Engineer: The target is a DUF4258 domain-containing protein from Bacillaceae.

Target sequence: MKILQEIKKVLMGGNGYFVIGHHVKKRLLDRGYVKGDIIGVIYNGNVVEVQYDQTFKTLKYVIAGSDLDGHPMVIVVARLPQHVFKVVTVMPPLDKNRFDRCI

Starting minibinder: MTLEELRRFMRRNGVSGLLDEDAHEDLRERGRVSRRTAVELVEQLLRDQRGAARRDAAGLPPPANKRRYLERPRRAA

In silico complex, binder last:
Amino acid sequence: MKILQEIKKVLMGGNGYFVIGHHVKKRLLDRGYVKGDIIGVIYNGNVVEVQYDQTFKTLKYVIAGSDLDGHPMVIVVARLPQHVFKVVTVMPPLDKNRFDRCI
Amino acid sequence: MTLEELRRFMRRNGVSGLLDEDAHEDLRERGRVSRRTAVELVEQLLRDQRGAARRDAAGLPPPANKRRYLERPRRAA
Repeated sequence: MKILQEIKKVLMGGNGYFVIGHHVKKRLLDRGYVKGDIIGVIYNGNVVEVQYDQTFKTLKYVIAGSDLDGHPMVIVVARLPQHVFKVVTVMPPLDKNRFDRCI
Repeated sequence: MTLEELRRFMRRNGVSGLLDEDAHEDLRERGRVSRRTAVELVEQLLRDQRGAARRDAAGLPPPANKRRYLERPRRAA
């Protein structure tokens, strides 16, 4: 999908950036993830689901990949204007049926 | 520093693409990021990368709280 290429271009220093949402800071601490793990998932991951948020009229992308230690990690990013992506959720892949194949 | 200056600063330090909440709030409210906030962000991201590299080089497991969420009891050695 071309959206994955756009997301990776943003990470590699193209136009735009990723930003960490308010709720993600707490989830990182609770789950033992660090901010750098998010970069790893974006760099090596794949979009496994696309969701439409009717409240904010934006697309959300579920990206599954590997954290810095090589373990499975899932993030959800919301697309914002001007090539900005907001990380709104981070989670381990506790749903084995949906995420085992991405490992 | 401006957004463009921050992106160049991060890129020169081998990190890019991710702003934390403090940096984004500075941009949204003031149109720029303080040098302190930018340095703290870059140092945190570098520390994250170096920590994982050290664990991997030493053959150490991930932090204990990450292991709890993986749901796999162990990996083959």

Analyst: All structures and binding effects here are computed estimates, untested by experiment.

Engineer: Binder D48, in helix 3, rests against target V34 and G36 and hydrogen-bonds to the backbone of K35 and G36. Rate D48N as positive, negative, or null for affinity.

Analyst: Negative, by prediction, so the starting design remains the parent sequence. The mutant has no reliable modelled placement. Aspartate's charge probably suits those backbone NH groups better than a neutral amide does.

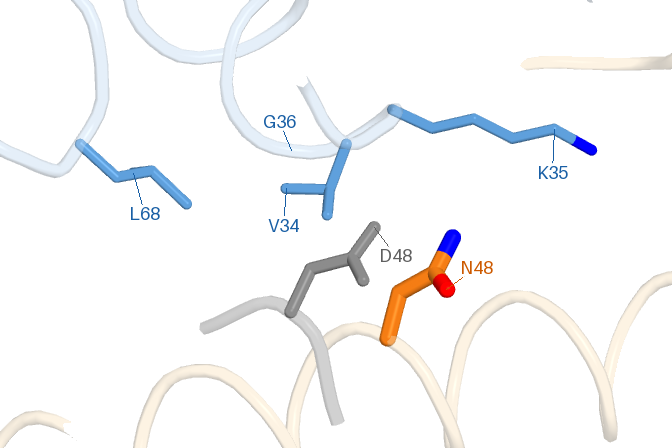
D48N beside target V34, K35 and G36, with the old side chain gray, the new one orange and target residues blue. Dashes in these pictures mark polar contacts in a single prediction; the description keeps to bonds found in a majority of the models.

Engineer: Binder A52 touches target L68, while binder K66 lies against target G32 and Y33 and forms salt bridges with D37, D67 and D69. Is this binder improved by A52I/K66H?

Analyst: It appears not; predicted binding worsens greatly, and no dependable complex emerges. A shorter, mostly neutral histidine would serve that acidic cluster poorly, though isoleucine's bulk could also be responsible.

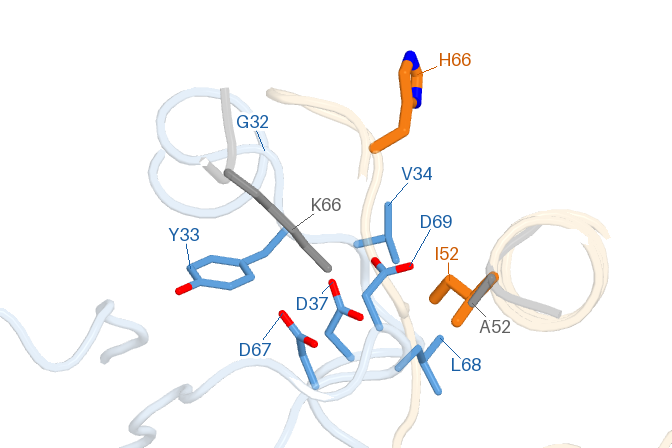
A52I/K66H overlaid on the parent's pose, near target D37, D67, L68 and D69.

Engineer: Binder S16, in a loop, hydrogen-bonds to the backbone of target L11. Verdict on S16M?

Analyst: Neutral in the predictions, so it is not kept. Methionine touches target L11, M12 and I39, and a few polar contacts appear elsewhere. These gains may simply offset the lost hydrogen bond.

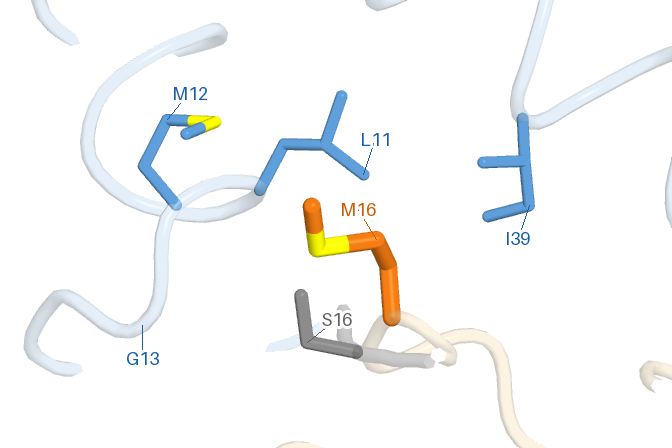
S16M beside target L11, M12 and I39.

Engineer: Binder P63, in the loop before helix 4, only grazes target D69. Is the P63D mutant predicted to strengthen or weaken binding?

Analyst: Predicted to strengthen it, and it becomes the parent sequence. Aspartate settles against target G32. Elsewhere, binder S16 and L18 gain nonpolar contacts, while binder K66 loses its bridge to target D37. Replacing rigid proline may let the binder seat itself better.

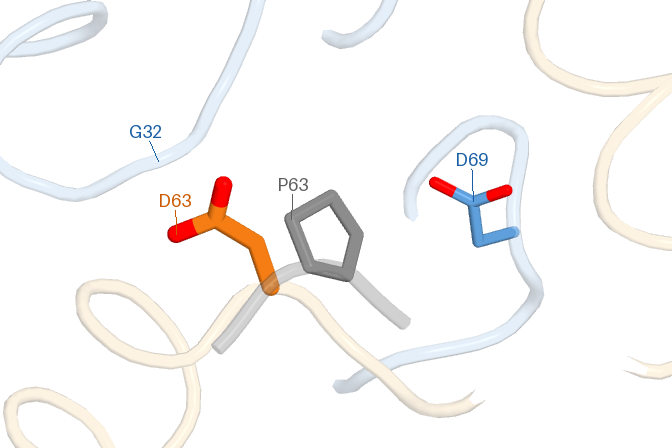
P63D beside target G32 and D69.

Engineer: Binder L18, on the strand, nestles among target F18, V19, I20, K35, I38 and I39. How does L18Q rate for affinity?

Analyst: Strongly negative, the predictions say, so leucine stays. The bound arrangement is uncertain, but a polar amide is probably costly to bury in such hydrophobic surroundings.

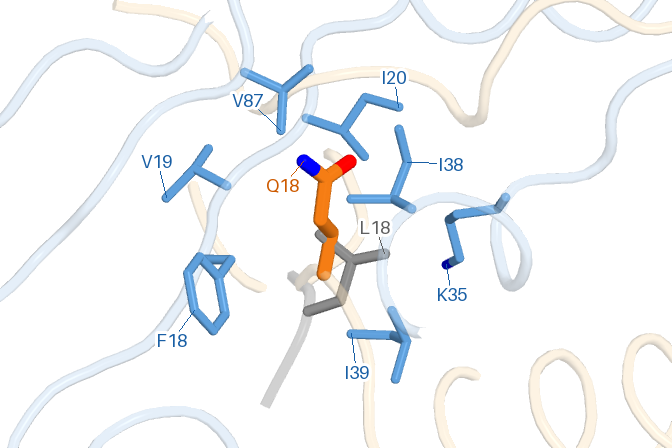
L18Q overlaid on the parent's pose, among target F18, I20, I38 and I39.

Engineer: Binder E21, in helix 2, now touches target G21, shares a backbone hydrogen bond with I20 and forms a salt bridge with K86. Does E21V improve the binder?

Analyst: It appears not; computed binding worsens. Valine contacts target G21 and H22 but cannot pair with K86, and binder L18 loses touch with target V19 and I38. Either loss could contribute.

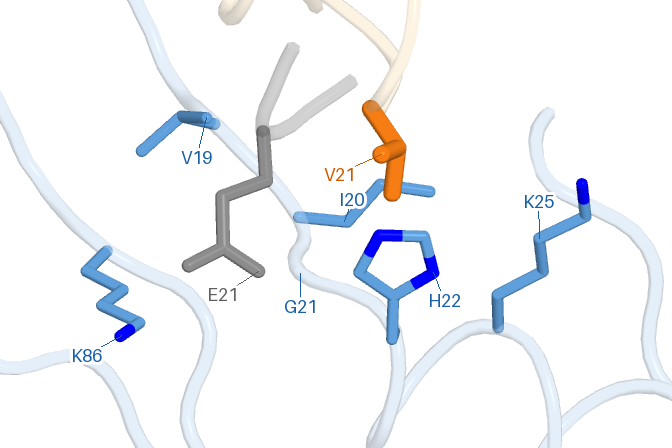
E21V beside target G21, H22 and K86.

Engineer: Binder K66, in helix 4, bridges to target D67 and D69, touches G32 and Y33, and hydrogen-bonds with H71 and the R31 backbone. Verdict on K66R?

Analyst: Predicted to be highly detrimental, with no trustworthy geometry to inspect. The charge is preserved, so the site may require lysine's slim shape and compact tip.

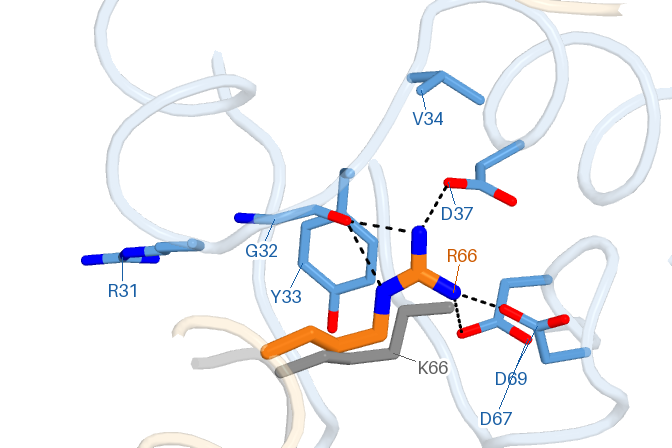
K66R beside target G32, Y33, D67 and D69.

Engineer: Binder Y69, also in helix 4, lies against target R31, Y33 and P92 and hydrogen-bonds to R31. Should Y69E strengthen or weaken binding?

Analyst: It is predicted to weaken it. Glutamate retains contact only with target R31. Its complementary charge apparently cannot replace a broad ring that also covers Y33 and P92.

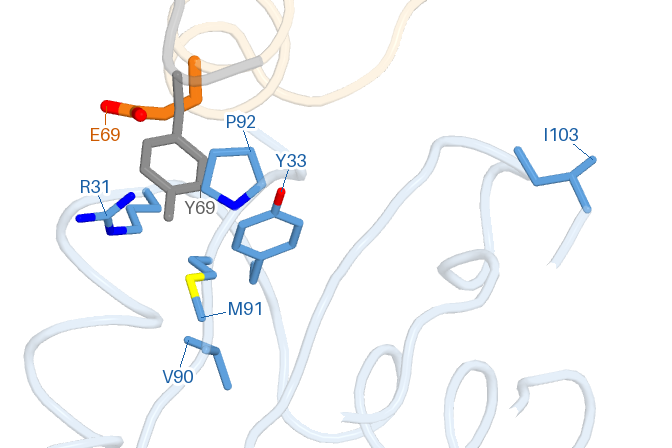
Y69E beside target R31, Y33 and P92.

Engineer: With P63D present, binder D48 touches target V34 and G36 and hydrogen-bonds to the G36 backbone. Rate D48N in this background.

Analyst: Strongly negative for predicted affinity, and again the binder cannot be placed reliably. The two side chains are nearly the same size, so losses in both backgrounds suggest that the carboxylate itself matters.

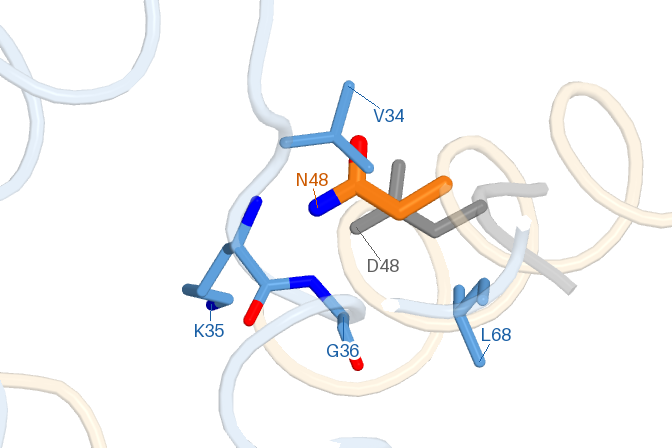
D48N overlaid on the parent's pose, near target V34, K35 and G36.

Engineer: Binder Y69 covers target R31, Y33 and P92, and binder L70 meets target P72 and P93. Is the binder improved by Y69L/L70R?

Analyst: It appears not; modelled binding worsens. The new leucine merely brushes target G32, while arginine contacts target Y33 and hydrogen-bonds to H71. Giving up the packing against the prolines may be the cost, though the two mutations cannot be judged separately.

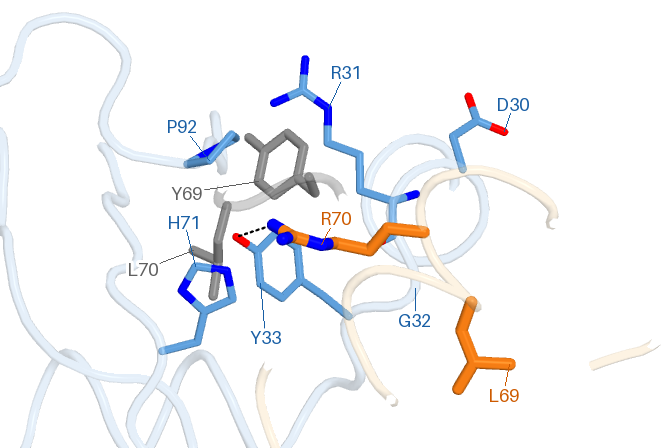
Y69L/L70R near target G32, Y33, H71 and P92, with the parent overlaid on the mutant's pose.

Engineer: Binder L18 occupies the patch around target F18, I20, I38 and I39. Verdict on L18Y?

Analyst: Severely detrimental by prediction, with no credible bound structure. Tyrosine may be too bulky, and like glutamine it brings a polar group into a site that seems to prefer a medium-sized aliphatic residue.

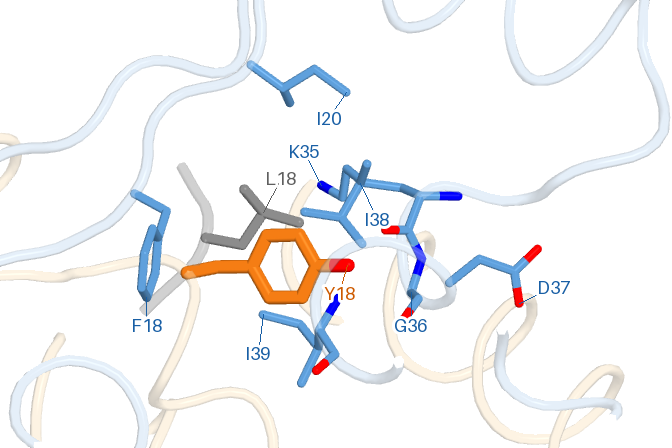
L18Y overlaid on the parent's pose, among target F18, I20, K35, I38 and I39.

Engineer: Binder L41, in helix 3, makes only glancing contact with target K35. Is L41S predicted to strengthen or weaken binding?

Analyst: Neither; predicted binding stays about the same, and the parent sequence is unchanged. Serine makes no persistent target contact, and contacts elsewhere are both gained and lost. This position seems peripheral to the interface.

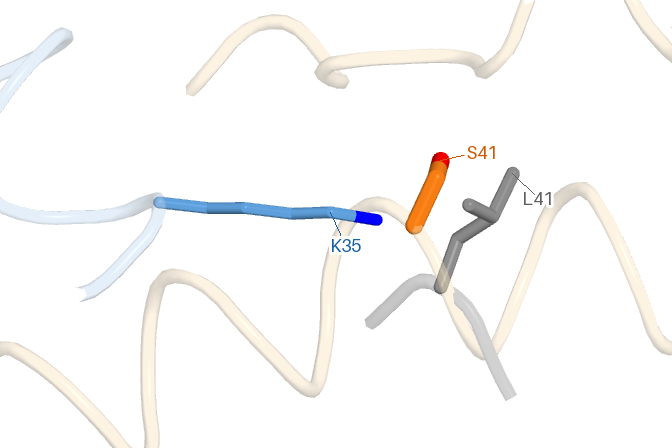
L41S beside target K35.

Engineer: Binder G17, just before the strand, shares a backbone hydrogen bond with target F18. Binder R72, in helix 4, has no lasting target contact. Rate G17M/R72L for affinity.

Analyst: Strongly positive, by prediction, and both mutations enter the parent sequence. Methionine keeps the backbone bond and adds packing against target Y17, while leucine just skims target L94. Binder R7 also gains contacts with target N15 and G16. Covering the aromatic ring is a plausible explanation, but neither mutation appears alone, so the credit belongs to the pair.

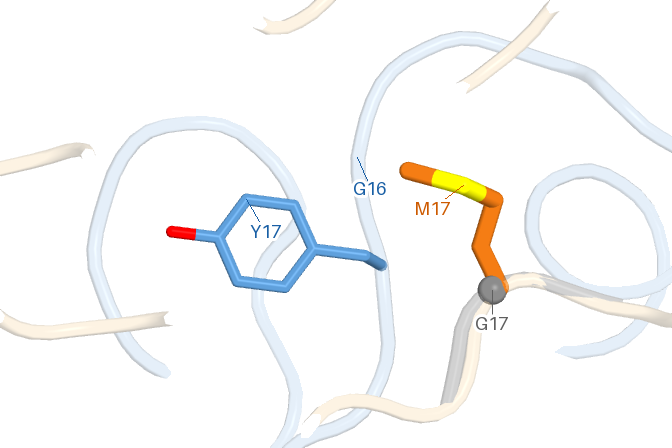
G17M, from the G17M/R72L mutant, beside target G16 and Y17.

Engineer: Binder loop residue P62 leans on target H71, and binder R75, in helix 4, scarcely reaches target K96. Does P62S/R75D improve the binder?

Analyst: It appears not; predicted binding worsens sharply. Serine touches target D69 and hydrogen-bonds to H71, while aspartate finds no stable partner. The binder shifts, losing contacts with target L11, G32 and P72. A looser loop or the charge reversal could be behind that movement.

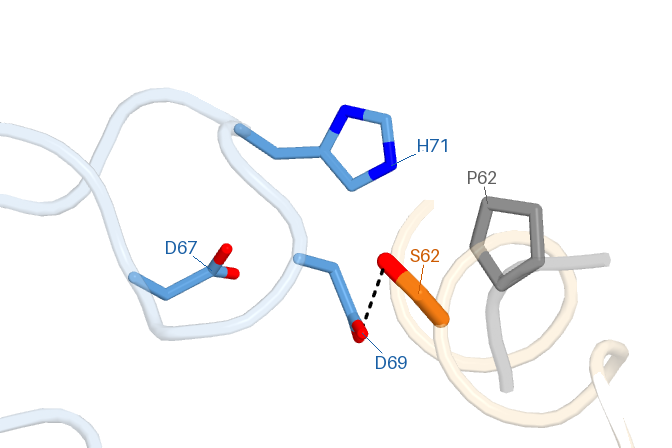
P62S, from the P62S/R75D mutant, beside target D67, D69 and H71.

Engineer: Binder D20, on the strand, forms salt bridges with target K25 and K35. Binder E21 pairs with target K86 and contacts I20 and G21. Verdict on D20E/E21I?

Analyst: Very detrimental in the predictions, and the new contacts are unresolved. Isoleucine, like valine earlier, removes the charge facing target K86, and a longer acid at binder position 20 may fit its lysines poorly. Their shares of the loss are unknown.

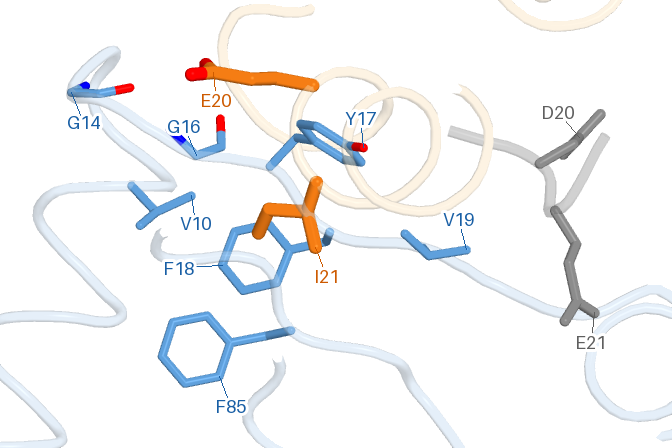
D20E/E21I overlaid on the parent's pose, with target Y17, F18 and V19.

Engineer: Binder Q44, in helix 3, lightly brushes target K35. Is Q44E predicted to strengthen or weaken binding?

Analyst: Predicted to strengthen it, and it is kept. Glutamate lies against target K35 and forms salt bridges with both K25 and K35. The backbone of binder L18 also gains a hydrogen bond to target K35. Adding negative charge with little change in shape probably suits this basic patch.

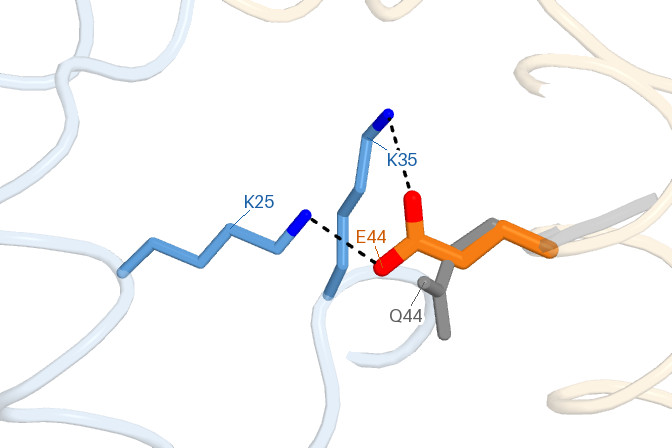
Q44E beside target K25 and K35.

Engineer: Which design ranks best overall?

Analyst: The one carrying G17M/Q44E/P63D/R72L. It is predicted to bind far better than the start, with a confidently modelled interface.

Its sequence: MTLEELRRFMRRNGVSMLLDEDAHEDLRERGRVSRRTAVELVEELLRDQRGAARRDAAGLPPDANKRRYLELPRRAA

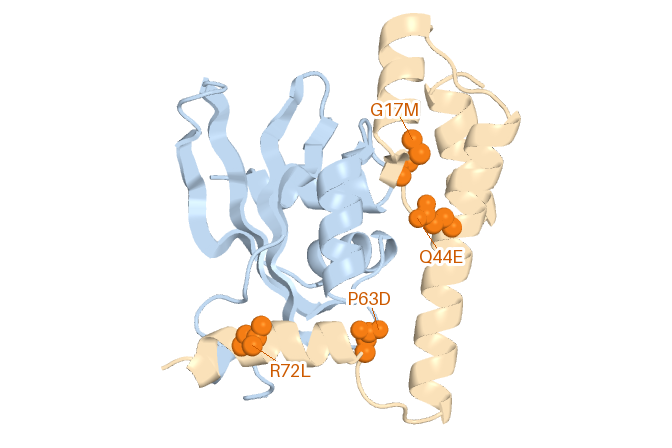
The final complex, with the target pale blue, the binder pale orange and the G17M/Q44E/P63D/R72L side chains as orange spheres.

Engineer: What does this target want from a binder?

Analyst: The predictions favor backbone pairing between binder residues 17 to 21 and the target strand at F18 and I20, with binder L18 filling the adjacent hydrophobic patch. Binder M17, which covers target Y17, is favored in combination with binder L72.

Around that core, they favor acids at binder positions 20 and 44 for target K25 and K35, glutamate at 21 for target K86, and aspartate at 48 for the target backbone at K35 and G36. Farther along, they favor aspartate over proline at binder position 63, lysine at 66 for target D67 and D69, and tyrosine at 69 against target R31, Y33 and P92.

They argue against polar or oversized residues at binder position 18, hydrophobic replacements at 21, removing the ring at 69, and the P62S/R75D pair. Even the conservative D48N and K66R are predicted to cost affinity, whereas S16M and L41S make little difference.